# Substitutions in a minibinder against a DUF1934 protein

The target is a DUF1934 domain-containing protein from Bacillaceae.

Target sequence: MTESTPVQIHVLSEIQNGQEKETIEMNTTGEYIEKGTYSYLRYEETHELGAVKTTVKMNEHEVIVMRSGAITMKQRFIKDTVTLTDYGTPFGKLQLETKTNSLSIKKAELESRLVILYDLQIDVNETHVHKLVITYKEA

Starting minibinder: RRALRFELNSPDIPDDDQEMVGRVFAGLVGGYPFPNREARIDELRRAIERLERRARENPGSPQSEEYARLAAAFQSTLDRLQ

Here is the predicted structure of the unmutated complex.
Amino acid sequence: MTESTPVQIHVLSEIQNGQEKETIEMNTTGEYIEKGTYSYLRYEETHELGAVKTTVKMNEHEVIVMRSGAITMKQRFIKDTVTLTDYGTPFGKLQLETKTNSLSIKKAELESRLVILYDLQIDVNETHVHKLVITYKEA
Amino acid sequence: RRALRFELNSPDIPDDDQEMVGRVFAGLVGGYPFPNREARIDELRRAIERLERRARENPGSPQSEEYARLAAAFQSTLDRLQ
């Protein structure tokens, strides 16, 4: 009830496949919640497949990005660890490997920042290098 | 064994078509294999064309219905991107 704080959220995603690089940015508003040893961001986004509600659950040891709506997924990031990410789509299920290379959360008075560097393995011969930066501050 | 772990809800589709569908979904949901928006649109168009062709090549089969269903879904996504 009184545990959530309105926040402004900026999401920056850099994706590199070989020498090709794409940057995706989004600004939105959402909620910030602290519960136990975890912090949570909750926001809505419009995905190419449709509307999605996103929850980012984080602490100093791990980050979990959960999406529901047009996509159902739970991606877990643990430094130097390979995890399996399941994506539920209307037509089937997709499983990709995430290798987390770096995980950093810096909380500051004016704004806080989550940075994740990870590899997403599409298949045995194709791996995409990702940098995810989520910046949030009280709205 | 597939290089990409993707399972369609209807498993009658040959592995190479399943893998193509899985790669398109991987690009759409989080593993952007395409360098930009235009590349994603081009890949969707190619996938739709292939799926529609497979449907025509297998008339009256459960595979034909699945191919058509997948093509329609990708077309819906393509419409949102354009």

Every complex described here is a computed model, and every binding outcome is a prediction drawn from those models rather than a measurement.

## E to R at position 7

The binder's E7, in its first strand, forms a backbone hydrogen bond with target K93. With R in its place, predicted affinity is essentially unchanged, and the starting design remains the incumbent. R7 makes the same bond. Backbone pairing does not involve the side chain, which probably explains why a reversal of charge is tolerated.

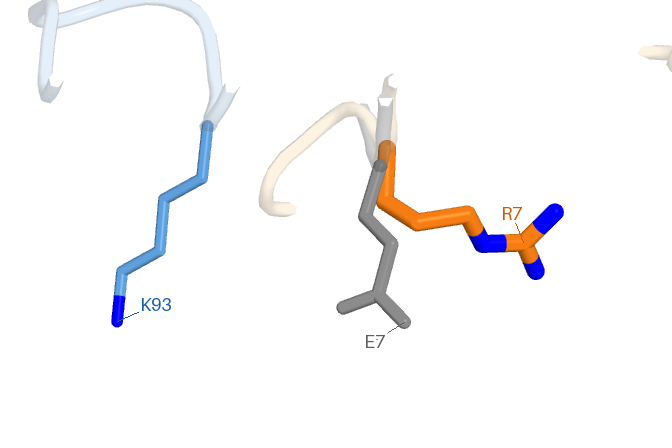
E to R at position 7 beside target K93, with the old side chain in gray, the new one in orange and the target in blue. Dashes in these pictures mark polar contacts in a single prediction; the discussion ignores those that don't recur across predictions.

## A to L at position 26

A26, in the binder's first helix, lies against target L94 and I122. The leucine variant is expected to be a stronger binder and becomes the incumbent.

L26 keeps both neighbors and also reaches target Y87 and L96, suggesting that it fills hydrophobic space that alanine leaves empty. The binder shifts as well, bringing its Y32 against target I122 and H128 and its F34 against target I15, so the benefit may extend beyond the substituted site.

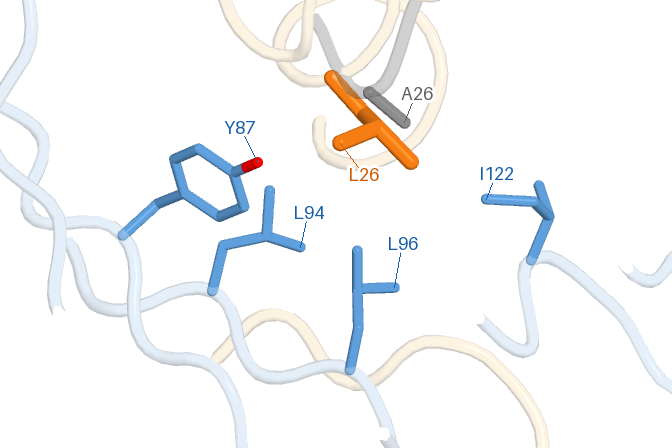
A to L at position 26, among target Y87, L94, L96 and I122.

## S to T at position 61 and A to Y at position 73

Binder S61 sits in a loop with no lasting target contact, while A73, in the third helix, touches target F91. Together the substitutions are predicted to boost binding, and both are carried forward.

T61 stays clear of the target, but Y73 covers target P90 as well as F91. An aromatic ring is a good partner for both proline and phenylalanine, making tyrosine the more plausible contributor, although the pair does not isolate it.

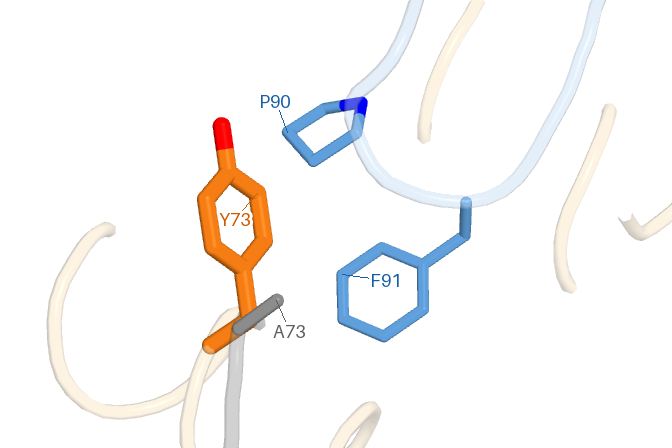
A to Y at position 73, with target P90 and F91.

## R to T at position 23 and Y to F at position 73

R23, in the binder's first helix, forms a salt bridge with target E126, and binder Y73 rests on target P90 and F91. This variant scores below the incumbent and is set aside.

T23 loses the salt bridge. F73 keeps the tyrosine's neighbors and adds target L49, while the binder moves and its L4 leaves target L94 and L96. The lost charge, the missing hydroxyl or the movement could each contribute.

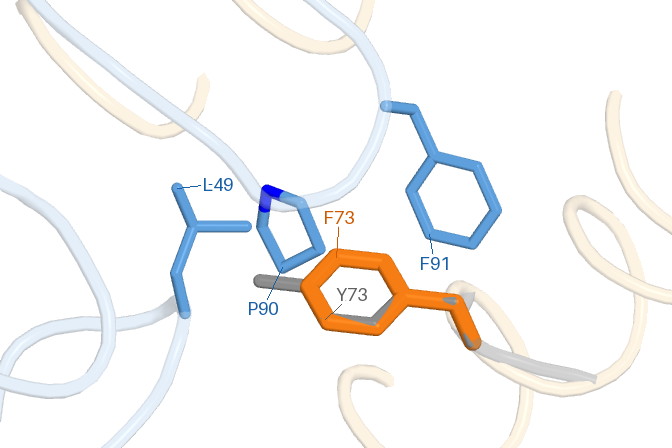
Y to F at position 73 near target L49, P90 and F91, with the earlier binder superimposed on the new pose.

## F to T at position 25

The binder's F25 extends from the first helix to target T89 and F91. With threonine here, predicted affinity falls steeply, so phenylalanine stays.

T25 only grazes target T89 and no longer reaches F91. Binder L26 also loses target I122, and binder Y73 loses target P90. A short, polar side chain apparently cannot replace the ring's broad nonpolar surface, and the surrounding packing seems to suffer with it.

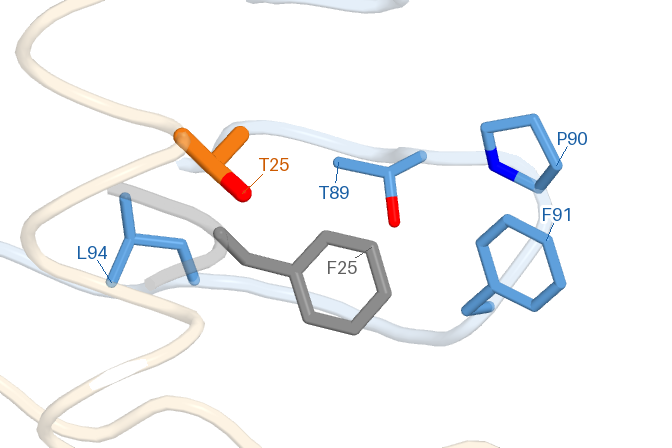
F to T at position 25, with target T89, P90, F91 and L94.

## V to L at position 24

V24, also in the binder's first helix, has no persistent contact with the target. The leucine variant is less likely to bind, by the model, and is dropped.

L24 does not reach the target either. Small changes appear elsewhere, including loss of the contact between binder L81 and target E48, but they do not clearly explain the result.

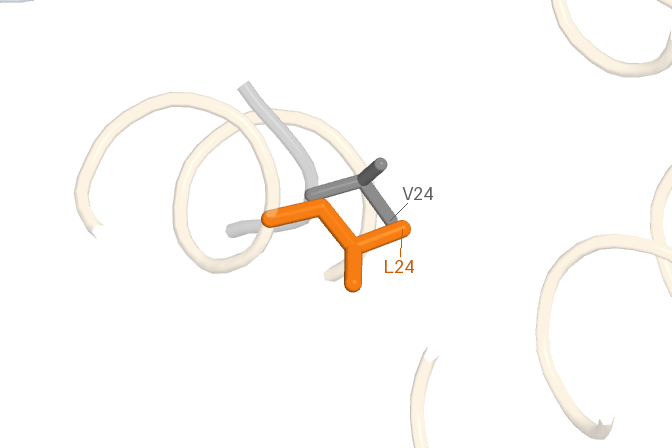
V to L at position 24, with no target residue near enough to be drawn.

## A to P at position 3 and R to K at position 40

A3, in the binder's N-terminal loop, touches target Q121 and D123. R40, in its second helix, forms a salt bridge with target E48. The pair is predicted to diminish binding, and neither substitution is kept.

P3 retains only target D123, while K40 preserves the salt bridge. Proline may constrain the backbone leading into the binder's strand, or lysine may hold the carboxylate less well than arginine does. This variant cannot distinguish the two.

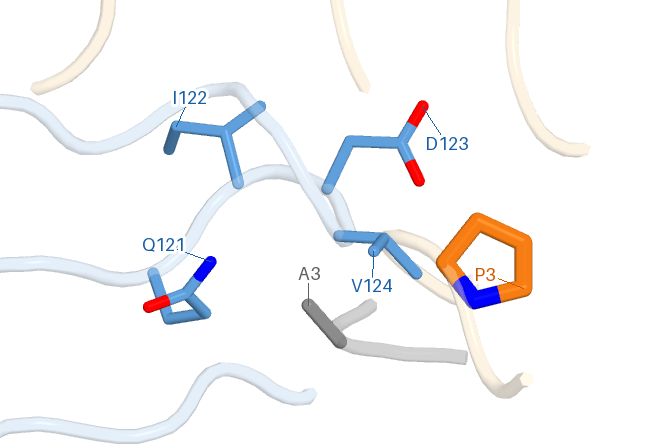
A to P at position 3, alongside target Q121, I122, D123 and V124.

## F to Q at position 6 and R to I at position 40

F6, in the binder's strand, lies along target F91, G92, K93 and L94, and binder R40 pairs with target E48. The variant is expected to be a much weaker binder, and the incumbent stands.

Q6 touches only target L94, and I40 has no stable contact. Glycine leaves a strand's surface open for a flat ring to cover, a role that glutamine probably fills poorly. However, a salt bridge disappears at the same time, so the blame cannot be divided.

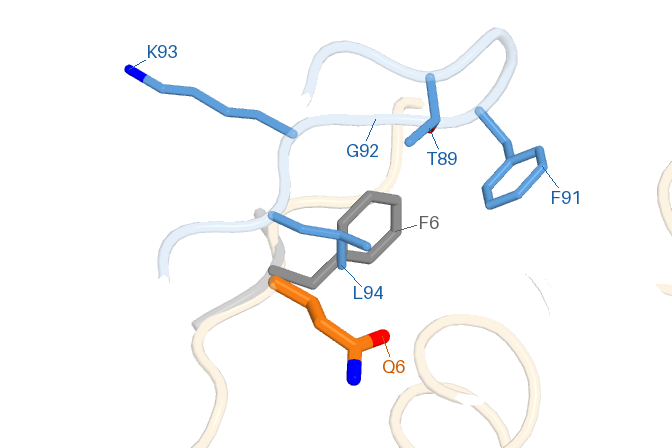
F to Q at position 6, with target T89 and F91 through L94.

## N to D at position 9

N9, just beyond the binder's strand, rests against target F91 and hydrogen bonds to it, backbone to backbone. Aspartate scores level with the incumbent and is not adopted.

D9 maintains both interactions. The two side chains have nearly the same shape, and the added charge appears to matter little.

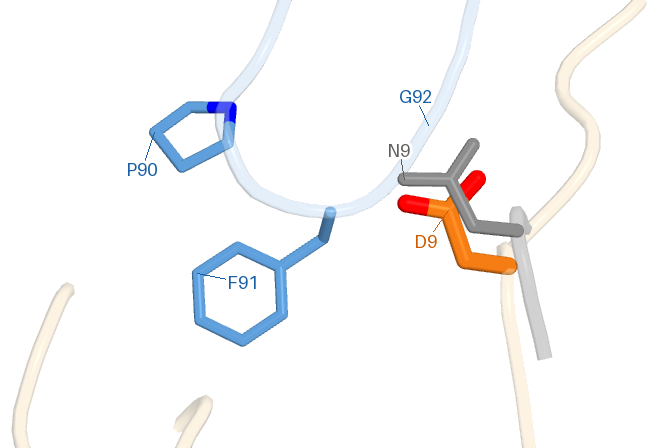
N to D at position 9, next to target P90, F91 and G92.

## R to M at position 23 and L to F at position 26

Binder R23 pairs with target E126, while binder L26 sits among target L94, L96 and I122. Predicted affinity holds steady, and the incumbent is retained.

M23 exchanges the salt bridge for nonpolar contact with target I122. F26 keeps the leucine's neighbors and adds target L120. The patch evidently has room for a ring, and the charge at position 23 is dispensable in this combination, though gains and losses may be canceling.

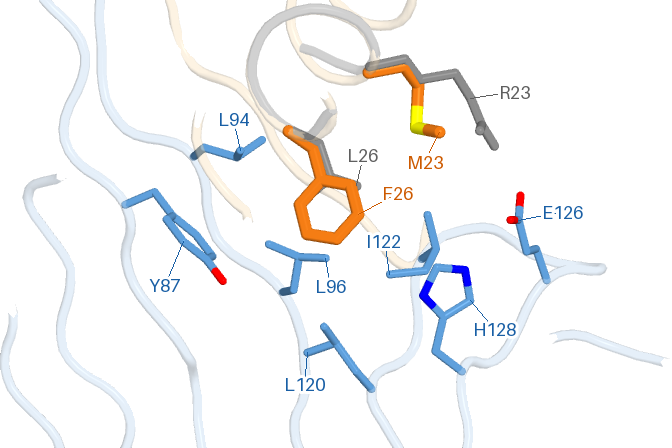
R to M at position 23 and L to F at position 26, near target L94, L96, L120, I122 and E126.

## G to I at position 22 and L to H at position 81

G22, in the binder's first helix, only brushes target L94. L81, near the end of its third helix, leans on target E48. This variant scores far below the incumbent and is discarded.

Locally, both substitutions add interactions: I22 presses against target L94, and H81 hydrogen bonds to the backbone of target E48 and L49. Yet the binder shifts, its L4 losing target L94 and its F6 losing target G92. One possibility is that isoleucine wedges into a space suited to glycine, although histidine may share responsibility.

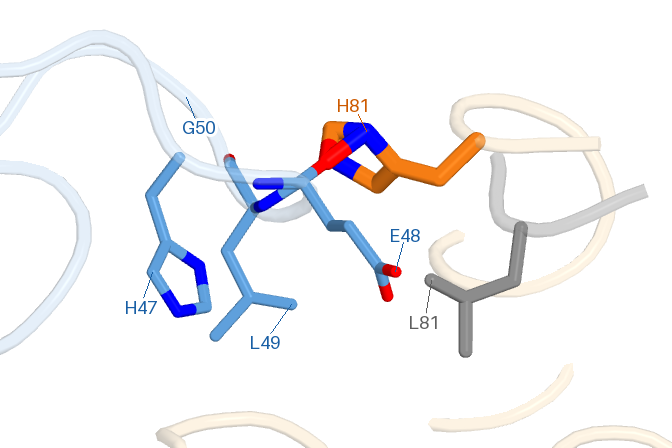
L to H at position 81, with target H47, E48, L49 and G50.

## L to M at position 8 and G to V at position 30

L8, in the binder's strand, contacts target F91, and G30, in its first helix, is only just within reach of target Y87. Predicted affinity rises, and the variant becomes the incumbent.

M8 makes only glancing contact with target F91 and G92, whereas V30 settles against target Y87. Binder V29 gains target I71, although binder L26 loses target L94 and I122. Covering the tyrosine ring with a small hydrophobic side chain is a plausible source of the gain, but valine is not tested alone.

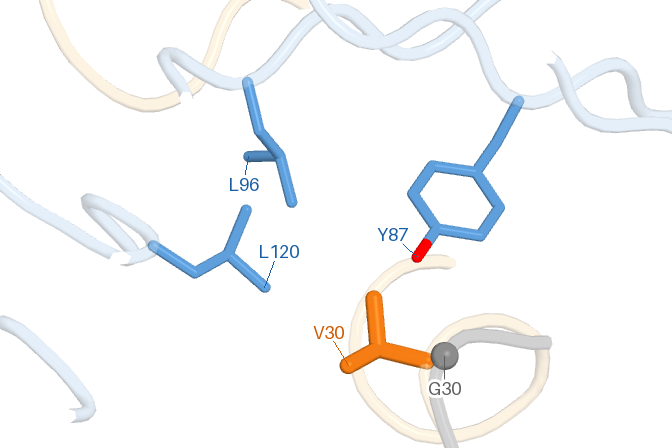
G to V at position 30, facing target Y87, L96 and L120.

## A to R at position 3 and V to I at position 29

Binder A3 touches target D123, and V29, in the first helix, lies against target I71 and Y87. The variant is about as likely to bind as the incumbent, by the model, and is not carried forward.

R3 only skims target I122 and D123, forming no salt bridge. I29 has the same partners as valine, so its extra carbon seems to add little. Binder L26 regains target L94 and I122, while binder F34 loses target I15 and N17.

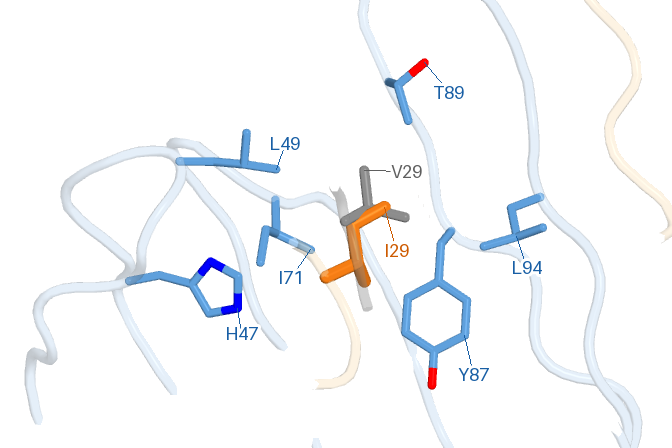
V to I at position 29, with target L49, I71 and Y87 among the surrounding residues.

## A to R at position 3 and L to V at position 70

Binder A3 again starts against target D123, and L70, in the third helix, contacts target F91. This combination is expected to be a stronger binder and takes over as the incumbent.

R3 makes little contact, and V70 still touches target F91. Binder F25 gains target P90, and binder L26 recovers target L94 and I122. Since arginine brings no net gain in the preceding variant, the smaller residue at position 70 may be helping the helices settle around target F91, but neither substitution is isolated.

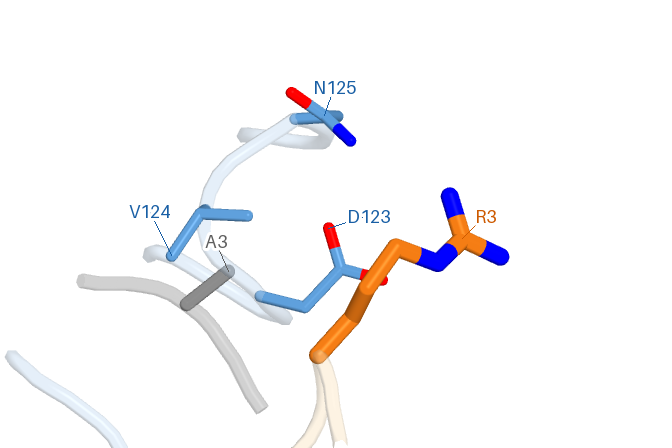
A to R at position 3 near target D123, V124 and N125, with the earlier binder superimposed on the new pose.

## Y to W at position 73

The binder's Y73 covers target P90 and F91. Tryptophan is predicted to diminish binding, so tyrosine remains.

W73 keeps these contacts and adds target L49, but binder L26 loses target L96 and binder F34 loses target I15. The earlier phenylalanine variant also reaches target L49 and also scores lower. Tyrosine's shape and hydroxyl may suit this site better than a more hydrophobic ring does, although no hydrogen bond to the target is evident.

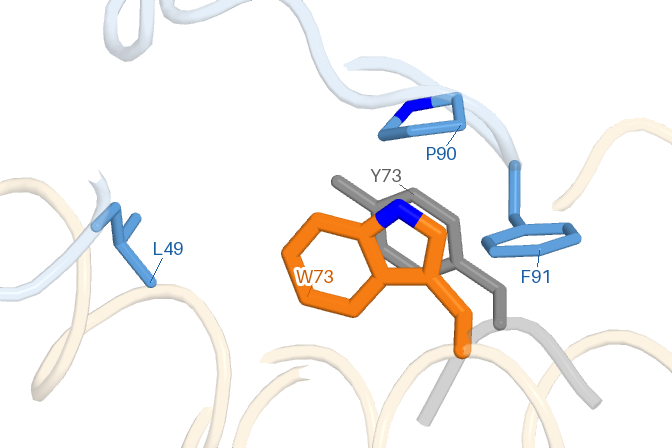
Y to W at position 73, with target L49, P90 and F91.

## V to I at position 29 and F to A at position 34

Binder V29 contacts target I71 and Y87. F34, in the loop after the binder's first helix, spreads across target I15, N17, E20, E22 and H128. Predicted affinity hardly moves, and the incumbent is unchanged.

I29 again matches valine's contacts, while A34 merely grazes target E20. Binder Y32 gains a backbone hydrogen bond to target E22, and binder P33 meets target E20. These may compensate, or the ring may contribute little on this largely polar surface.

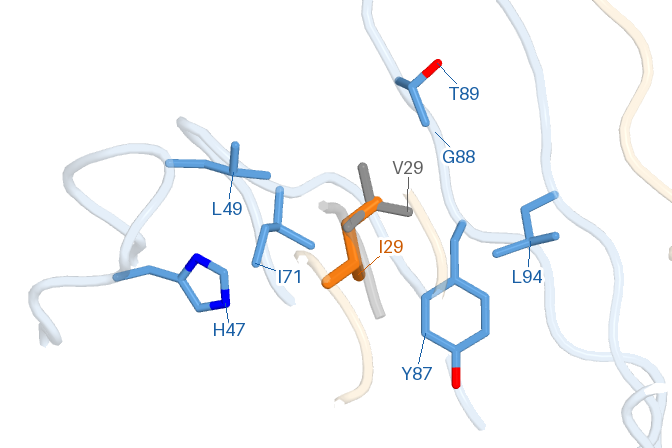
V to I at position 29, near target H47, L49, I71, Y87 and T89.

## F to T at position 6 and R to I at position 37

Binder F6 lies along target G92, K93 and L94, and R37, in the second helix, forms a salt bridge with target E48. By the model, the variant is far less likely to bind, and it is rejected.

T6 reaches only target L94, and I37 makes no lasting contact. The R37 salt bridge also vanishes in the preceding variant without a net penalty, which points toward the missing ring. Still, both replacements of F6 accompany the removal of an arginine, so this remains an inference.

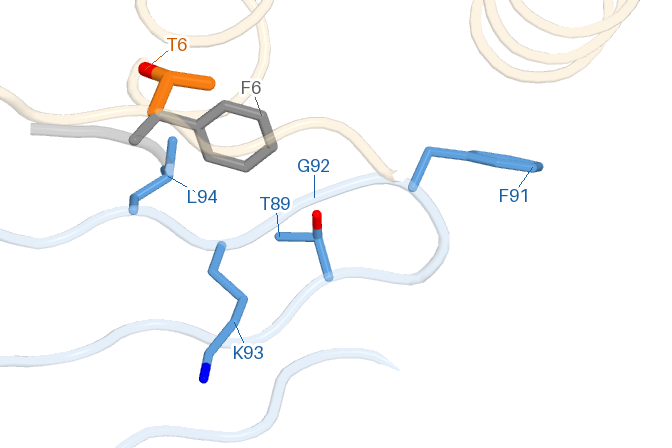
F to T at position 6, with target T89 and F91 through L94.

## The resulting design

The best design comes from the variant with R at position 3 and V at position 70, and it also carries M8, L26, V30, T61 and Y73. It is expected to be a much stronger binder than the starting design, and its interface is modeled with confidence.

Final sequence: RRRLRFEMNSPDIPDDDQEMVGRVFLGLVVGYPFPNREARIDELRRAIERLERRARENPGTPQSEEYARVAAYFQSTLDRLQ

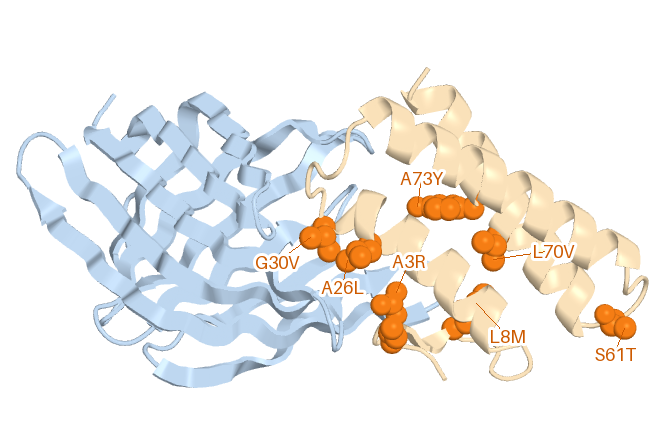
The whole final complex, with the target in pale blue, the binder in pale orange and side chains that differ from the start as orange spheres.

## What the predictions favor

The predictions favor a binder that pairs its strand with target F91 through Q95 and covers the adjoining hydrophobic surface. Binder positions 5, 7 and 9 supply backbone hydrogen bonds, and the latter two tolerate changes of charge. Phenylalanine is favored at position 25, against target T89 through F91, and probably at position 6, over target G92 through L94.

Position 26 suits leucine or a similarly bulky hydrophobic residue against target L94, L96 and I122. Compact nonpolar side chains fit at positions 29 and 30 by target Y87, and at position 70 by target F91. Tyrosine is preferred at position 73, over target P90 and F91. Arginines at positions 23, 37 and 40 complement acidic target residues, though none is shown to be essential alone.

The changes to avoid are small or polar replacements for binder F6 and F25, tryptophan at position 73 and leucine at position 24. Proline at position 3 and bulk at position 22 are suspect, but appear only alongside other substitutions. Across these models, a close fit around target Y87 through L96 seems to matter more than simply adding contacts.